The surface this binder covers is a patchwork of helices, loops and a little strand, where aromatic and aliphatic side chains lie among charged ones. It belongs to a GST N-terminal domain-containing protein from Lautropia, and the sequence shown may be a single domain of it.

Target sequence: MKLYVSPTSPYGRICLARALLLGRNDLSLQMVDPWQNPPELEAINPLSQIPVLVLDDGKTAVPGTLPICLYLGGAMPPAAELSAISQTHALLEMLIQIVKLVRFKAPDTADHPLVARSVTALKRALAQVPAFDGNSQAWPDVMLAVVLLTVKLRRPEEFEAAARPDTKAAVEAFTATSLAKKTAPEALAATKATTVGEL

The starting design is a helical minibinder of 80 residues: STEEEKEEKNKKLVEKLSKMNLKEFKKFMYKKYGVNPDNEELEELYKEFKAKYDELSKSGKLTEDQYKVLYLLIQNFLGF

Nothing here is measured: every structure and outcome is a computed prediction. Each variant is made from the best design so far, the incumbent, and compared with it.

What does E41D, which shortens an acidic side chain in the binder's third helix, do?

Prediction: Affinity is expected to stay about the same. Glu41 forms a salt bridge with target Arg103, whereas the shorter aspartate makes no lasting contact. The bridge appears dispensable, but with no gain, Glu41 stays.

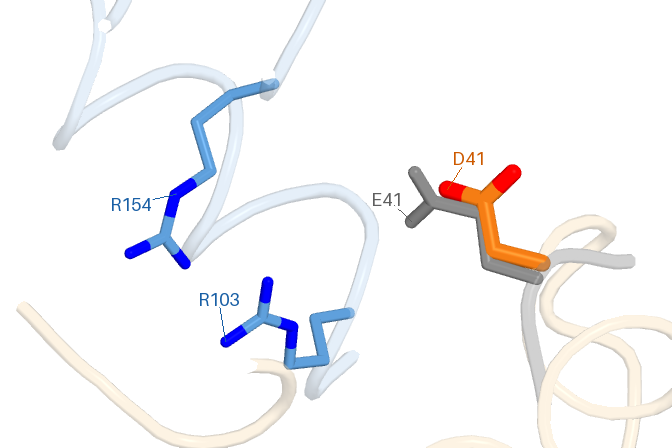
E41D with target Arg103 and Arg154, showing the old side chain in gray, the new one in orange and target residues in blue. In every panel, a dashed line is a polar contact in that particular model; the text counts only contacts that most of the models share.

How does L78I, in the fourth helix, compare?

Prediction: It ranks about level and is not kept. Both isomers rest against target Trp35 and hydrogen-bond to it through the backbone, so moving the branch point seems to matter little.

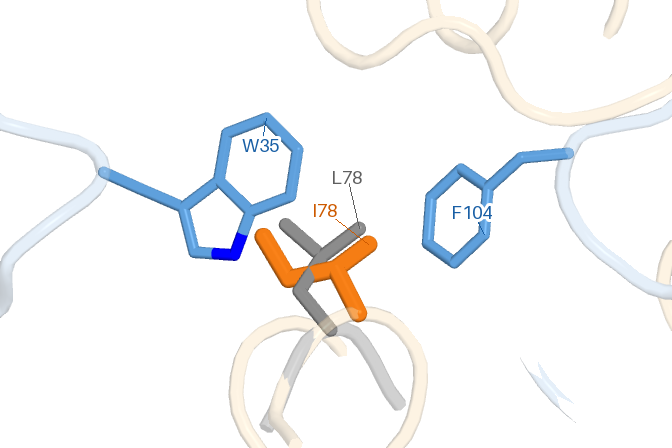
L78I with target Trp35 and Phe104.

What about F77P, one position along the same helix?

Prediction: The variant ranks far worse. Phe77 lies against target Arg103 and makes a backbone hydrogen bond to it. With proline, the binder cannot be placed reliably. Losing the aromatic ring and distorting the helix are both plausible causes.

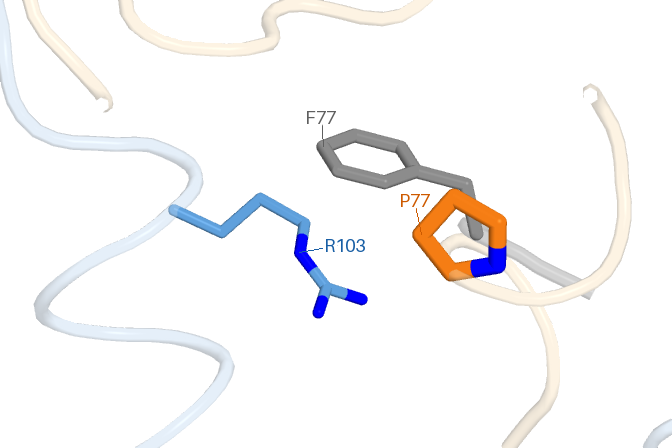
F77P with target Arg103.

What follows when E41Q removes the charge at binder position 41?

Prediction: The modelled interaction is essentially unchanged, and the incumbent stands. Glutamine gives up the salt bridge to target Arg103 and only grazes target Arg154 and Pro156. As with aspartate, this suggests that the bridge contributes little.

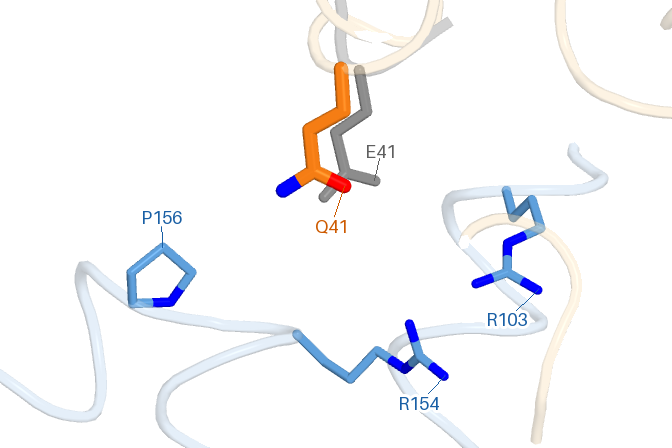
E41Q with target Arg103, Arg154 and Pro156.

Does T2P, at the start of the first helix, make a difference?

Prediction: The ranking hardly moves, so Thr2 remains. Neither residue holds a contact with the target. A salt bridge from binder Lys6 to target Glu40 disappears at no evident cost.

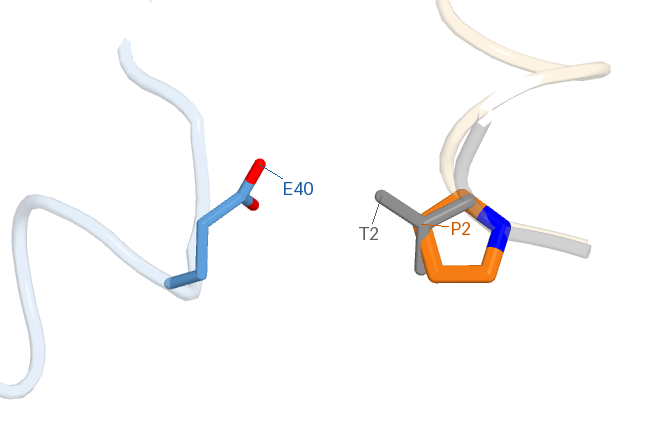
T2P with target Glu40.

How does the loop after the second helix respond to N36H?

Prediction: The binder is predicted to bind far more weakly. Asn36 pairs its backbone with that of target Arg103 and leans on target Lys105. The histidine variant has no dependable binding geometry, perhaps because a ring is too bulky where the two backbones meet.

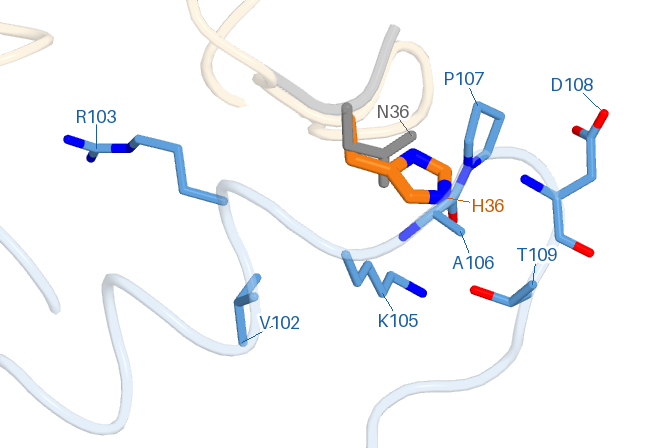
N36H with the target stretch that includes Arg103, Lys105 and Pro107.

What happens when F80V shrinks the binder's C-terminal residue?

Prediction: Computed affinity is lower. Phe80 nestles among target Trp35, Ile96, Lys100 and Phe104, with a backbone hydrogen bond to target Ser9. Valine retains only the Lys100 and Phe104 contacts, and is probably too small to fill this largely nonpolar site.

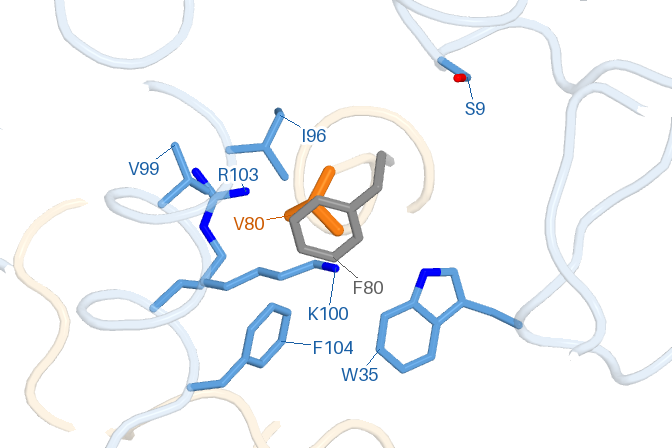
F80V with target residues including Ser9, Trp35, Ile96, Lys100 and Phe104.

Back in the loop, how does N36F fare?

Prediction: It ranks far worse. No trustworthy complex emerges, so the fate of Asn36's contacts with target Arg103 and Lys105 is unclear. Histidine and phenylalanine differ in polarity but share bulk, which points to size as the trouble.

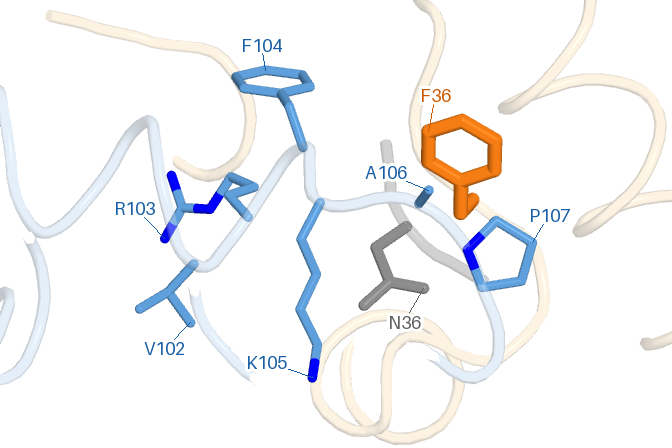
N36F with target residues Val102 through Pro107.

And P37F, at the next loop position?

Prediction: The modelled interaction gets weaker. Binder Pro37 sits against target Pro107, while the phenylalanine variant's placement is uncertain. Proline restricts the backbone and may hold this loop in a shape that suits the target.

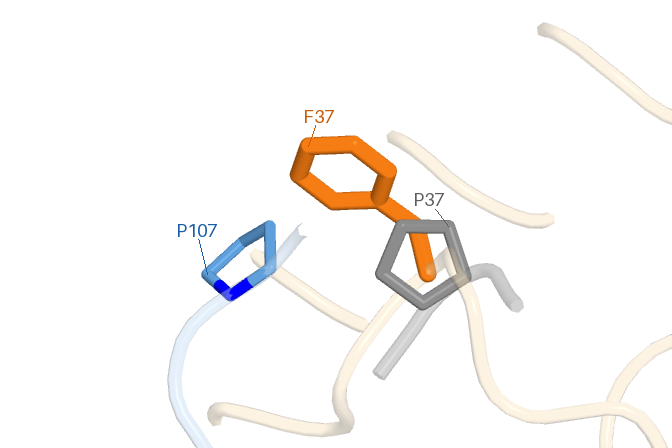
P37F with target Pro107.

What does N39D, which adds a negative charge to this loop, bring?

Prediction: The variant is predicted to bind more tightly and becomes the incumbent. Asn39 only brushes target Val102 and Arg103, but the similarly sized aspartate forms a salt bridge with that arginine. The pairing apparently outweighs losses elsewhere, including backbone hydrogen bonds from binder Gln75 and Leu78 to target Thr8 and Trp35, respectively.

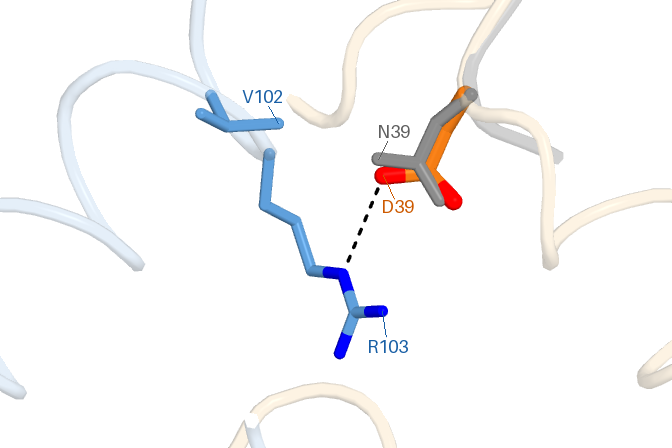
N39D with target Val102 and Arg103.

With Asp39 in place, what does the same swap do as N36D?

Prediction: Expected affinity is about the same, and the mutation is not carried forward. Aspartate keeps the backbone hydrogen bond to target Arg103 and turns the contact with target Lys105 into a salt bridge. An asparagine-sized residue seems to fit, though the cost of stripping water from the charges may cancel their attraction.

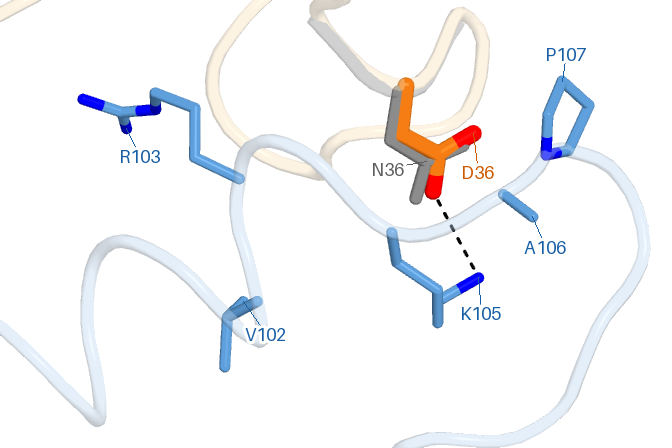
N36D with target residues including Arg103 and Lys105.

What if D38L trades a loop acid for a hydrophobic side chain?

Prediction: The design ranks worse. Binder Asp38 lies near the like-charged target Asp108, and leucine replaces that apparent repulsion with simple packing. The contacts do not explain the result, although aspartate may better support the loop's shape.

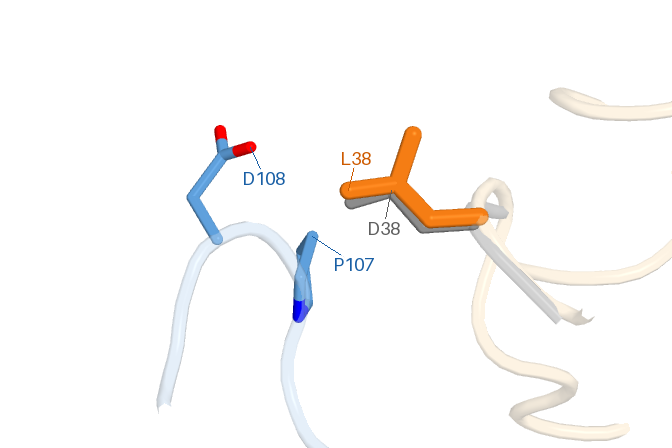
D38L with target Pro107 and Asp108.

How does the fourth helix take a larger ring, Y71W?

Prediction: It ranks alongside the incumbent, which keeps Tyr71. Tyrosine hydrogen-bonds to target Asp33 and Gln36. Tryptophan preserves the bond to Asp33 and lies against both residues, seemingly an even trade.

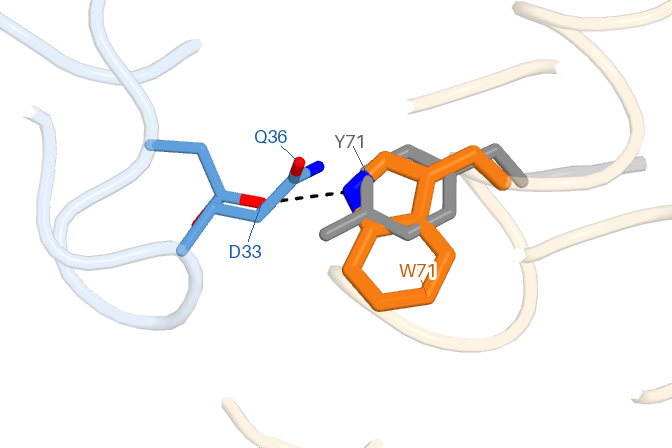
Y71W with target Asp33 and Gln36.

What is the effect of Y33Q, in the second helix?

Prediction: Binding is expected to be weaker. Binder Tyr33 presses against target Trp35, whereas glutamine only skims that tryptophan and target Phe104. A flexible polar side chain is probably a poor substitute for the broad aromatic surface.

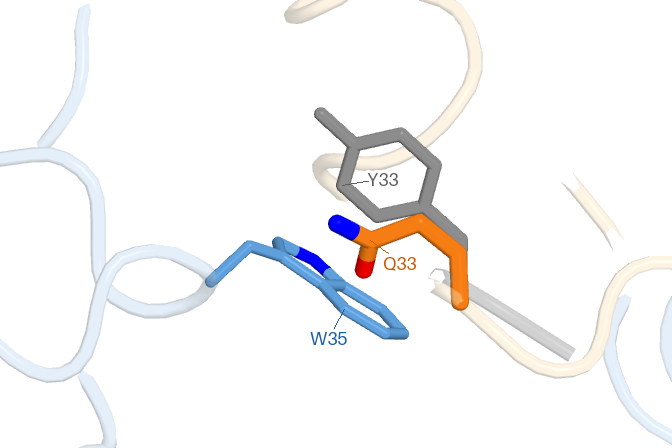
Y33Q with target Trp35.

Where does N36S, with its smaller side chain, land?

Prediction: It ranks better, and Ser36 joins Asp39 in the incumbent. Serine preserves the backbone pairing with target Arg103 and the contact with target Lys105, and adds a hydrogen bond to that lysine's backbone. Binder Val35 also settles against Arg103. A compact hydroxyl group appears to suit a spot that tolerates asparagine and aspartate but neither ring.

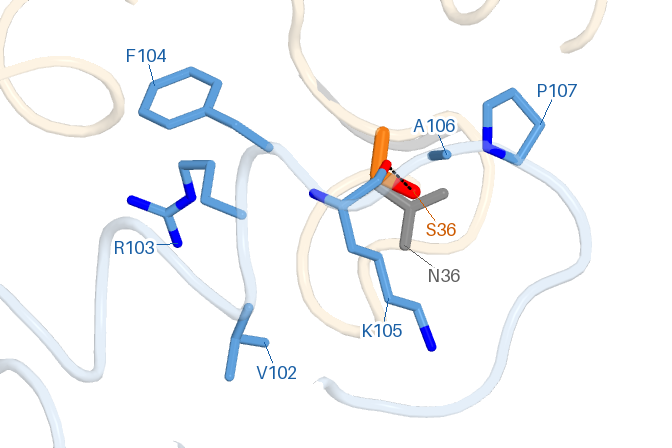
N36S with target residues Val102 through Pro107.

What comes of L78Y, which puts an aromatic ring in the fourth helix?

Prediction: The modelled interaction gets stronger, and Tyr78 is kept. Leucine touches target Trp35, while tyrosine does so and also reaches target Asp33, resting against it and forming a hydrogen bond. That extra reach and polar tip, which isoleucine also lacks, may explain the gain. Shifts elsewhere could matter too: binder Asn76 and Gly79 gain hydrogen bonds to target Arg154 and Thr8, respectively, while binder Asn10 loses its bond to target Gln36.

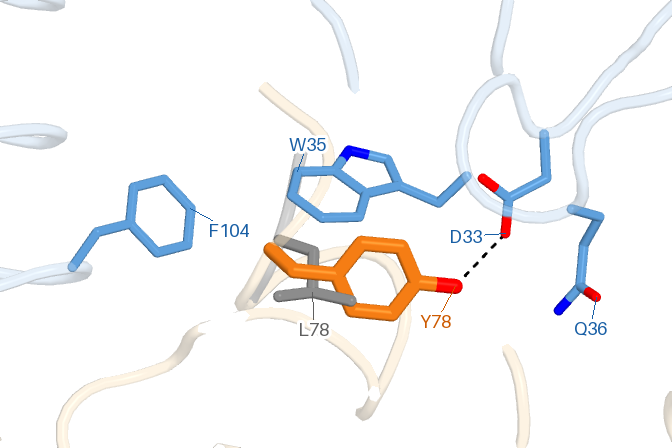
L78Y with target Asp33, Trp35, Gln36 and Phe104.

The best design overall carries N39D, N36S and L78Y. It ranks far better than the start, and its interface is predicted with confidence.

Final sequence: STEEEKEEKNKKLVEKLSKMNLKEFKKFMYKKYGVSPDDEELEELYKEFKAKYDELSKSGKLTEDQYKVLYLLIQNFYGF

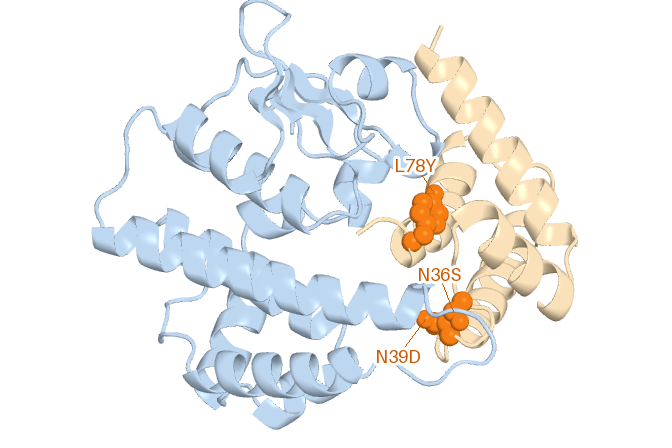
The final complex, with the target in pale blue, the binder in pale orange and the side chains that differ from the start as orange spheres.

So what does this target want from a binder? The predictions favor a loop that fits closely along the target from Arg103 to Pro107. That means a small hydrogen-bonding residue at binder position 36, with serine the best of those tried, proline at 37, aspartate over leucine at 38, and an aspartate at 39 to pair with target Arg103. Placement of charge appears to matter, since losing the salt bridge at binder position 41 or adding one at 36 changes little.

They also favor aromatic side chains around target Trp35, Arg103 and Phe104. Binder Tyr33 covers the tryptophan, Phe77 lies against the arginine, and Phe80 fills the site formed by target Ile96, Val99, Lys100 and Phe104. At binder position 78, tyrosine combines a ring for target Trp35 with a hydroxyl for target Asp33, while position 71 accepts tyrosine or tryptophan. The changes to avoid, on these predictions, are bulky rings at binder positions 36 and 37, proline at 77, and smaller nonaromatic replacements at 33 and 80.